The target is bacterial maleylpyruvate isomerase: MSTLYSYFRSSAAYRVRIALNLKGLAYETVPVHLVRDGGEQRKPAYRALNVNGLVPTFVEDGVNLHQSLAIIEYLEEIHPTPALLPADPVARAQVRALALDIAADIHPIDNLRVLRYLKHDLGVTDAQKDAWYVHWVMEGFTSLEARLAAQSSPGRFTFGDTPTLADCCLVPQVYNANRFRVDMTPFPRIAAVTAHCLTLDAFRRAAPEAQPDAE

The starting binder is a 123-residue nanobody: QLQLVESGGGLVQAGGSLRLSCTASGFTLFMGWFRQGPGKEREFVASILTLFGFTYYADSVKGRFTISRDNAKNTLYLQMNSLKSEDTAVYYCAASNAADDYSPEREDFFDYWGKGTRVTVSS

Predicted complex (target, then binder):
């Protein structure tokens, strides 16, 4: 029995939902609301499960994992088909680098906890907080767009014609950026890849609006 | 087969507002509005990626028109404000379930079309 502790709008939880769906793996969702009542992730019950106080947490047969990329890599090792990483070592590294450009460089600087700290501890206005988010997403998407445009054999997805770990990271970041009204017109390759991902049921079923805790 | 039904067209004074609706009979990945004025070719107005709400607008309507979608009702809207006589046209709802040759501002990106609804803007 696999359990994903998830908040429907969490980009990191969304990545894992996509990966589970792409691999055809059933799981139970346990909602963790990150805003209501000061955030359930801050409460002792959740911190006993994940001391970082972050979602997602993945629990299966006595295994407890945190970090969305680590969870997906674990799923890749125990359920290697369909693959989310190419077989060639250089290609695997390139896919991982694309995923990390999002998960390590874009998402953390624009995460809810950073935005809350800016607003509540540093006293920025809502307009300044939104400008911070937009600035860093635009910086990250500009670099990512350039990488995708430079590919010698571009496909439907971030890397070739099948979804990878990188697509699992990209689609949630694009969803989040759209909620902040980021203009995607400068990023036609990112937009096209996102649209291709959304032709797949696995990506659509993972969307925040399709989750049991959707508002 | 996917069906698109427009409504909300009519006569309106310049400077006024009008809201067009389009109901889809099934799943749509993209929806959009095109228009054809008297003696003109059909032209792009606005489009939306329905799940994520990515919006695209023709320059001539930016700031005046707003495209939106009600997912529960499977209905596309076009809110048209500050209408001008040049906005007089038959407005067509369009949809696509594919992302090949991603061009959400081009007519040939869209596979399904409504019959259109007429909008007349008077002086």
């Amino acid at each position: 029995m696999s359990t994903l502790y998830s908040y429907f709008r969490s980009s990191a939880a969304y990545r894992v939902r996509i990966a589970l769906n792409l691999k055809g793996l059933a799981y139970e969702t346990v909602p963790v609301h990150l805003v209501r009542d000061g955030g359930e992730q801050r409460k002792p019950a959740y911190r006993a499960l994940n001391v970082n106080g972050l979602v997602p947490t993945f629990v299966e047969d006595g295994v407890n994992l945190h970090q969305s990329l680590a969870i997906i890599e674990y799923l890749e090792e125990i359920h290697p088909t369909p693959a989310l990483l190419p077989a060639d070592p250089v290609a695997r590294a390139q896919v991982r680098a694309l995923a990390l450009d999002i998960a390590a460089d874009i998402h953390p600087i624009d995460n809810l906890r950073v935005l809350r700290y800016l607003k509540h501890d540093l006293g920025v206005t809502d307009a300044q907080k939104d400008a911070w988010y937009v600035h860093w997403v635009m910086e990250g998407f500009t670099s990512l767009e350039a990488r995708l445009a430079a590919q010698s054999s571009p496909g439907r997805f971030t890397f070739g014609d099948t979804p990878t770990l990188a697509d699992c990271c990209l689609v949630p970041q694009v969803y989040n950026a759209n909620r902040f009204r980021v203009d995607m017109t400068p990023f036609p390759r990112i937009a096209a890849v996102t649209a291709h991902c959304l032709t797949l049921d696995a990506f659509r079923r993972a969307a925040p609006e399709a989750q049991p805790d959707a508002e | 087969q996917l069906q698109l039904v427009e409504s909300g067209g009519g006569l309106v004074q310049a400077g006024g507002s009008l809201r067009l609706s389009c109901t889809a009979s099934g799943f749509t990945l993209f929806m959009g509005w095109f228009r054809q004025g008297p003696g003109k070719e059909r032209e792009f107005v606005a489009s939306i990626l329905t799940l994520f709400g990515f919006t695209y607008y023709a320059d001539s309507v930016k700031g005046r028109f707003t495209i939106s979608r009600d997912n529960a009702k499977n209905t596309l809207y076009l809110q048209m404000n500050s209408l001008k006589s040049e906005d007089t046209a038959v407005y067509y709802c369009a949809a696509s379930n594919a992302a090949d040759d991603y061009s959400p501002e081009r007519e040939d990106f869209f596979d399904y079309w409504g019959k259109g609804t007429r909008v007349t803007v008077s002086s």

The site is a largely nonpolar surface of the target, where helices contribute V171, V174, Y175, A191, A192, T194, A195 and L198, and a loop adds M184 and T185. The target's R156, N178, H196 and R204 offer more polar chemistry. Numbering is sequential along each chain, not by an antibody scheme. Residues numbered above 123 are the target's, and the rest are the binder's unless stated otherwise.

All structures and binding outcomes here are computed, and none is measured. Each design is built on the best one so far, called the template.

In the starting binder, F52 lies against V171, V174, Y175, T194 and L198, with a backbone hydrogen bond to N178. G53 grazes N178, and F54 covers V174, N178, M184, A191 and T194. Does F52W+G53I+F54L reduce predicted affinity?

Yes, sharply. The variant cannot be placed reliably on the target, so its contacts are unknown. Enlarging two neighbouring residues may crowd the loop against the target.

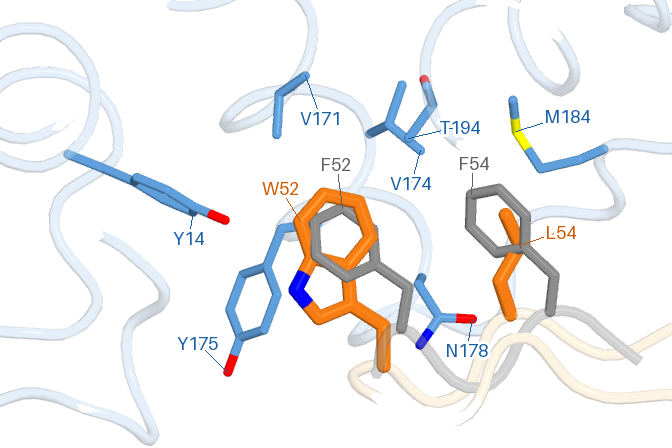
F52W and F54L near target V174, Y175 and M184, with old side chains gray, new ones orange and target residues blue. In every panel, a dashed line is a polar contact in that particular model; some don't hold up in repeat predictions, and the text doesn't count them.

Apart from the broad F54 contact, the template has a salt bridge from D100 to R156, while D108 has no lasting partner on the target. Is F54I+D100E+D108S predicted to be a stronger or weaker binder?

Stronger, and it becomes the template. I54 rests only on M184, and E100 just brushes R156 and H196. These sparser contacts do not explain the gain, though a compact branched side chain may sit more easily at 54 than a ring does.

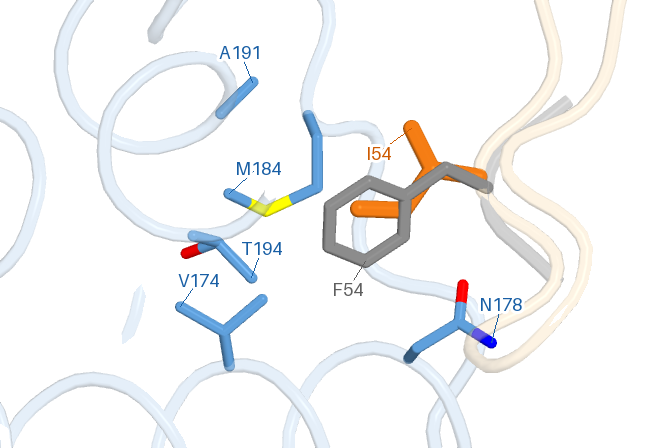
F54I beside target V174, N178, M184, A191 and T194.

F52 fills the patch around V174 and Y175, Y102 lies over A191, A192 and A195, and A98 makes no steady contact. If we swap in F52L+A98S+Y102F, does the modelled binder hold on any differently?

Yes, it is predicted to hold better, and all three substitutions carry forward. L52 keeps V174, Y175, L198 and the backbone bond to N178, F102 covers the same alanines, and S98 stays free. Elsewhere, L29 gains A195, L51 gains L198 and I54 gains V174. Alanine side chains offer a tyrosine hydroxyl no partner, which may favor phenylalanine, but the credit cannot be divided.

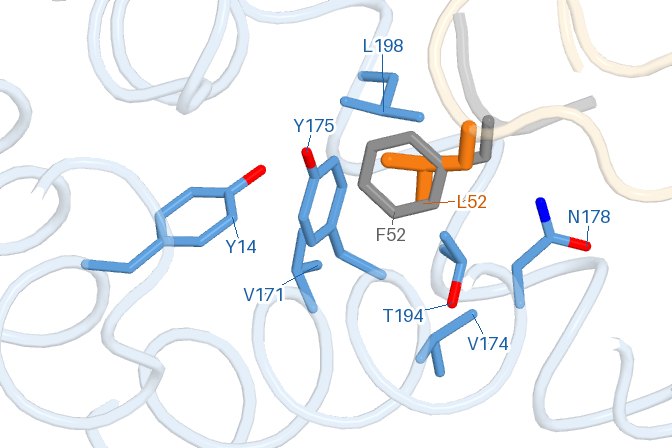
F52L among target V174, Y175, N178 and L198.

L49 and L51 both touch L198, and L51 also meets R204. E100 now forms a salt bridge with R156, and F102 covers the alanines. Does L49G+L51M+E100W+F102W do anything to predicted binding?

Yes, it weakens it greatly. No dependable complex emerges. Glycine removes a nonpolar side chain beside L198 and W100 removes the charge facing R156, either of which could be costly.

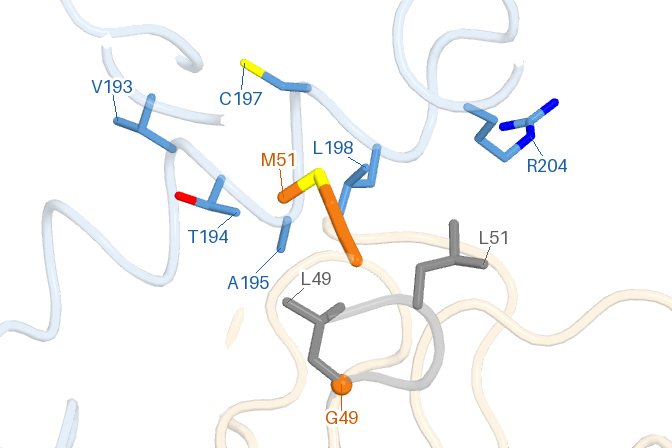
L51M and L49G, laid onto the template's pose, near target A195, L198 and R204.

L29 rests on A195 and L198, L51 on L198 and R204, and F102 on the alanines. A99 nestles against A195 and H196, with a backbone hydrogen bond to the latter. Does L29W+L51T+A99Y+F102V lower the expected affinity?

Yes, by a wide margin. The binding geometry is uncertain. Tyrosine may be too large for the space at 99, while threonine and valine may fall short of surfaces their predecessors reach.

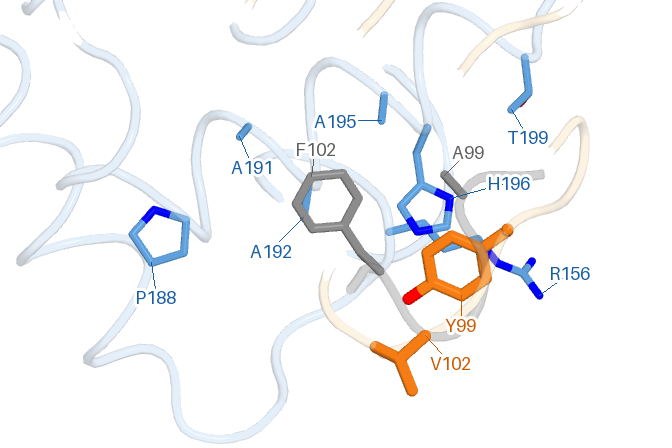
A99Y and F102V, laid onto the template's pose, near target A191, A192, A195 and H196.

L29 and F30 share A195, L29 also reaches L198, and Y56 leans on T185. Is L29Y+F30L+Y56F computed to bind more strongly or more weakly than the template?

Far more weakly. Without a trustworthy structure the cause stays open, but a rigid tyrosine at 29 might fit the helix surface less well than leucine.

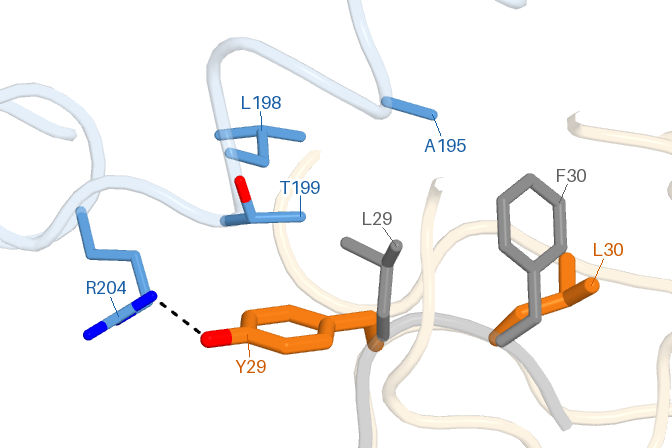
L29Y and F30L beside target A195, L198, T199 and R204.

E100 pairs with R156, whereas R106 and F109 have no consistent target contact. With E100K+R106E+F109Y swapped in, does the predicted hold change?

Yes, much of it is lost, and no bound arrangement is convincing. Lysine would put a positive charge opposite the positive R156, so repulsion is a plausible reason. The other two substitutions could also disturb the binder's own loop.

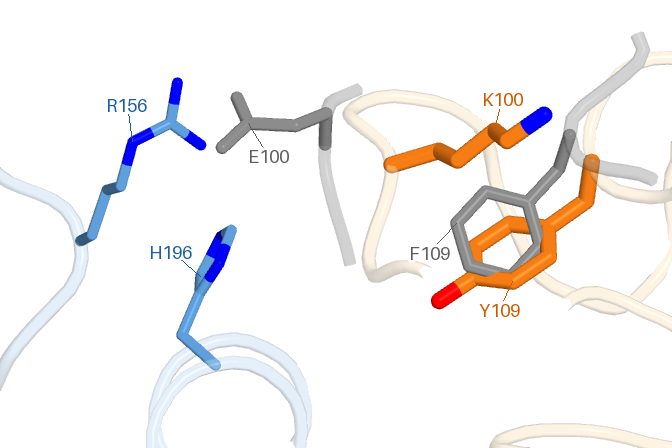
E100K and F109Y with target R156 and H196.

L52 touches V174, Y175 and L198, both it and G53 make backbone hydrogen bonds to N178, and I54 touches V174 and M184. Does L52W+G53T+I54V affect computed binding at all?

Yes, it weakens it severely. W52 adds V171 and T194, but T53 only grazes N178, and V54 meets N178 in place of its nonpolar partners. L29 trades A195 for T199, L51 leaves L198 and Y56 leaves T185. The large ring may win its contacts by shifting the rest of the binder.

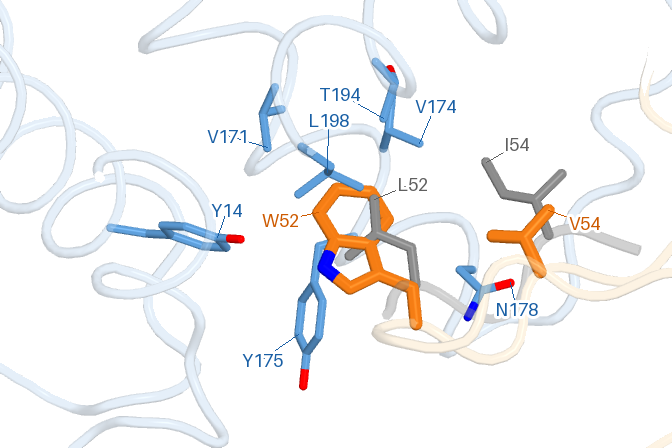
L52W and I54V near target V171, V174, Y175 and N178.

F30 touches A195, E100 pairs with R156, and F102 spans A191, A192 and A195. Does F30L+E100N+F102L reduce the binder's predicted affinity?

Yes, greatly, and its position on the target is unresolved. Neutral asparagine cannot form the salt bridge, and leucine may cover the alanines less fully than a flat ring.

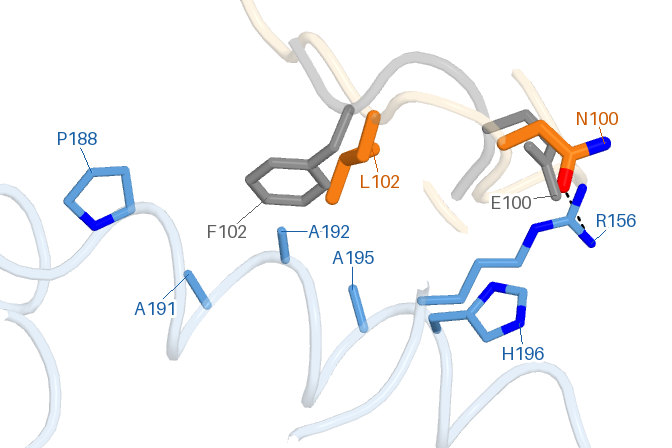
F102L and E100N near target R156, A191, A192 and A195.

G53 bonds to N178 through the backbone, I54 sits on V174 and M184, and Y56 meets T185. Is G53Y+I54Q+Y56N expected to be a stronger or weaker binder?

Much weaker, with no reliable contacts to inspect. Glutamine brings a polar amide to a nonpolar patch, and replacing glycine may strain the backbone beside N178.

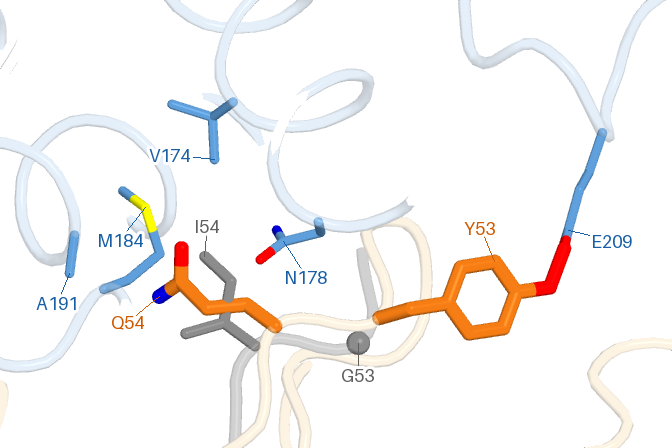
I54Q and G53Y beside target V174, N178 and M184.

F30 rests on A195, while D101, E105 and R106 make no steady contact with the target. If we swap in F30L+D101G+E105L+R106A, does the modelled binder hold on any differently?

Yes, it is predicted to hold better, and this design becomes the template. None of the four new residues touches the target consistently. However, L29 gains T199, L49 gains A195 and T50 gains L198, while L51 leaves L198 and Y56 leaves T185. The benefit seems indirect, perhaps from loops settling differently. It also suggests that F30L need not be the cause of the earlier losses in designs containing it.

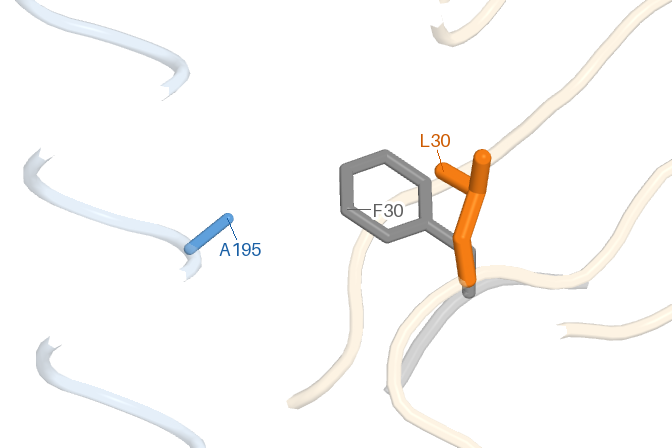
F30L beside target A195.

L29 now spans A195, L198 and T199. L52 still meets V174, Y175 and L198, and I54 meets V174 and M184. Does L29G+L52W+I54L do anything to predicted binding?

Yes, it weakens it drastically, leaving no well-defined complex. Glycine gives up the whole side chain at 29, and tryptophan may again be too bulky at 52.

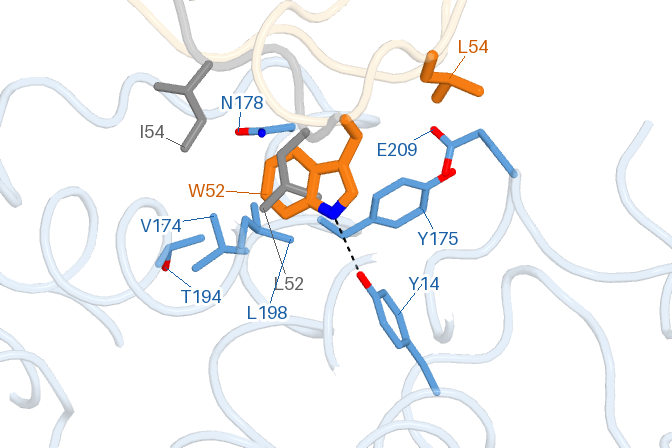
L52W and I54L near target V174, Y175, N178 and L198.

L30 and S96 have no lasting target partners, while L52 occupies the patch by Y175. Does L30F+L52F+S96T reduce computed affinity?

No, it stays about the same, and the template is kept. F52 adds V171 and T194 to leucine's contacts, F30 brushes A195 and T96 remains free. L51 regains L198 and Y56 regains T185, but the recently gained contacts of L29, L49 and T50 disappear. Position 52 appears to accept phenylalanine, with no net advantage in this combination.

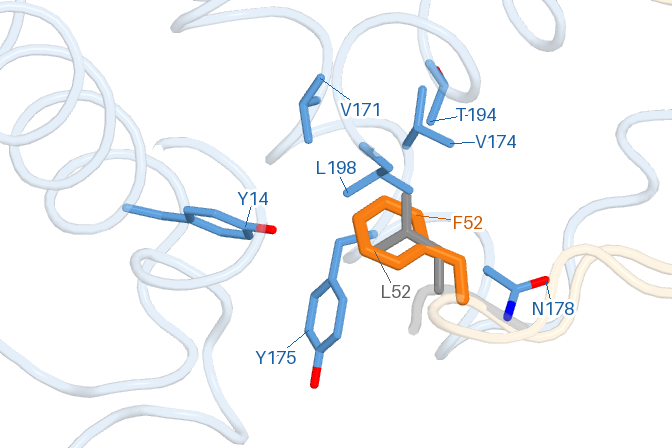
L52F among target V171, V174, Y175, T194 and L198.

L52 lies on V174, Y175 and L198, G53 lightly touches N178, and F102 covers the alanines. Is L52W+G53H+F102Y predicted to be stronger or weaker than the template?

Far weaker. Yet W52 adds V171, T194 and a hydrogen bond to the target's Y14, H53 makes a backbone bond to N178, I54 gains N178, and Y102 keeps the alanines. The contacts do not account for the loss. Loop strain or a poorly satisfied tyrosine hydroxyl might outweigh them.

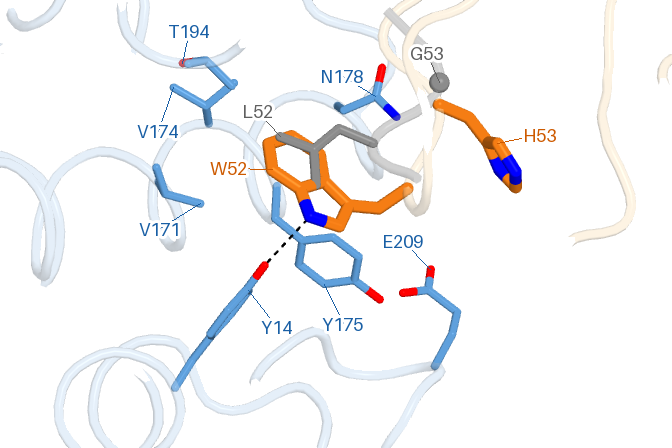
L52W and G53H near target Y14, V174, Y175 and N178.

L29 touches A195, L198 and T199, L52 sits by V174 and Y175, and A99 fits against A195 and H196. With L29M+L52W+A99N swapped in, is the binder expected to hold on any differently?

Yes, it loses much of its predicted hold and has no settled placement. Tryptophan at 52 is again a suspect, although asparagine could also crowd the backbone bond from 99 to H196.

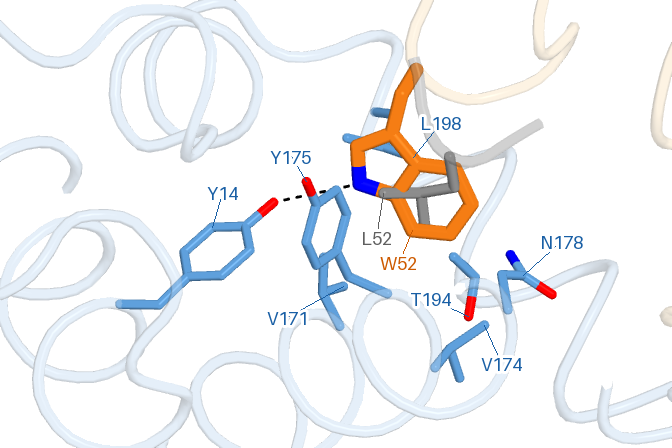
L52W among target V171, V174, Y175 and L198.

F27 lies against R204, L52 against V174, Y175 and L198, and F102 against the alanines. Does F27H+L52I+F102M have any effect on modelled binding?

Yes, it weakens it a great deal. I52 and M102 keep the same partners, but H27 lets go of R204. L29 loses A195 and L198, and L49 loses A195, while L51 gains L198, I54 gains N178 and Y56 gains T185. The phenyl ring on R204 may help seat the loop carrying L29, though its role is not isolated.

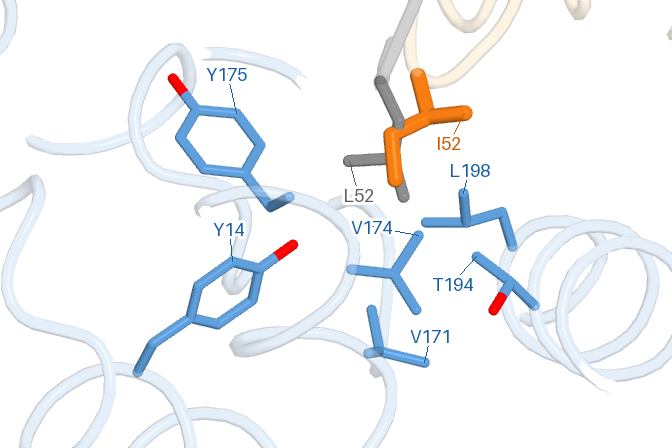
L52I among target V174, Y175, T194 and L198.

I54 touches V174 and M184, E100 pairs with R156, and F102 covers A191, A192 and A195. Does I54F+E100D+F102Y, which restores the starting residues there, reduce predicted affinity?

Yes, steeply. F54 additionally reaches N178, A191 and T194, D100 keeps the salt bridge and Y102 keeps the alanines, so the contacts alone give no explanation. The template's trio may fit with less strain, through a smaller residue at 54, a longer acid at 100 and no hydroxyl at 102.

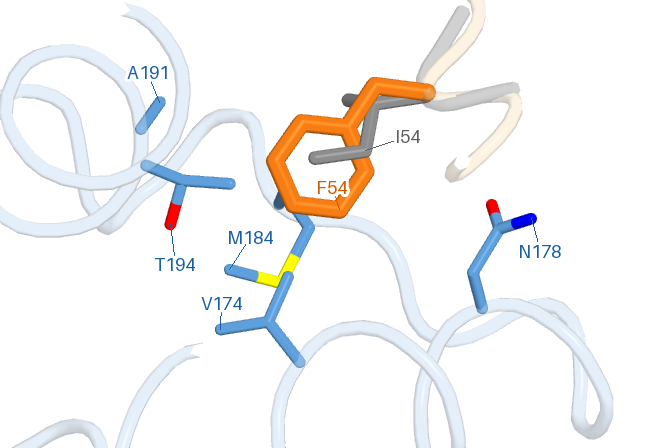
I54F beside target V174, N178, M184, A191 and T194.

The best design carries F30L+F52L+F54I+A98S+D100E+D101G+Y102F+E105L+R106A+D108S and is predicted to bind far better than the starting nanobody: QLQLVESGGGLVQAGGSLRLSCTASGFTLLMGWFRQGPGKEREFVASILTLLGITYYADSVKGRFTISRDNAKNTLYLQMNSLKSEDTAVYYCAASNSAEGFSPLAESFFDYWGKGTRVTVSS

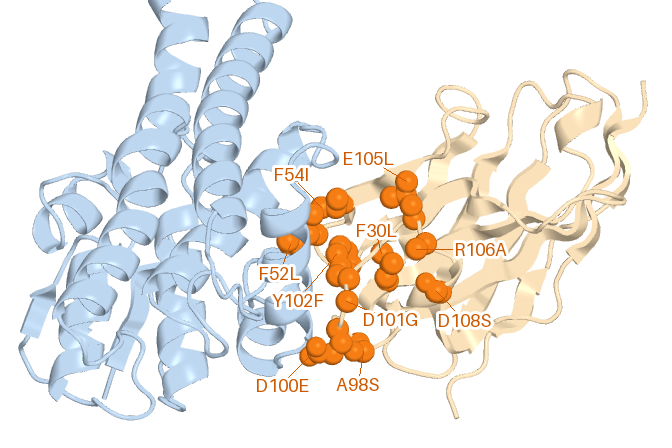
The final complex, with the target pale blue, the binder pale orange and side chains that differ from the start as orange spheres.

For this target, the predictions favor moderately sized nonpolar side chains on the helical surface. Leucine or phenylalanine suits binder position 52, against V174, Y175 and L198, with a backbone bond to N178. Beside it, glycine is favored at 53 and isoleucine at 54, facing V174 and M184. L29, L49 and T50 gather around L198, while F27 and L51 rest on R204. The binder's long loop does best with a small alanine at 99 against H196, glutamate at 100 for R156, and phenylalanine at 102 over the alanines. Positions that make no steady contact are also worth varying.

The predictions argue against tryptophan at 52, replacing G53, enlarging A99, losing the acid at 100, and exchanging F27, L29 or F102, although each warning rests on substitutions made in combination. They do not reward extra contacts as such, since several designs whose new side chains touch more of the target are predicted to bind far worse.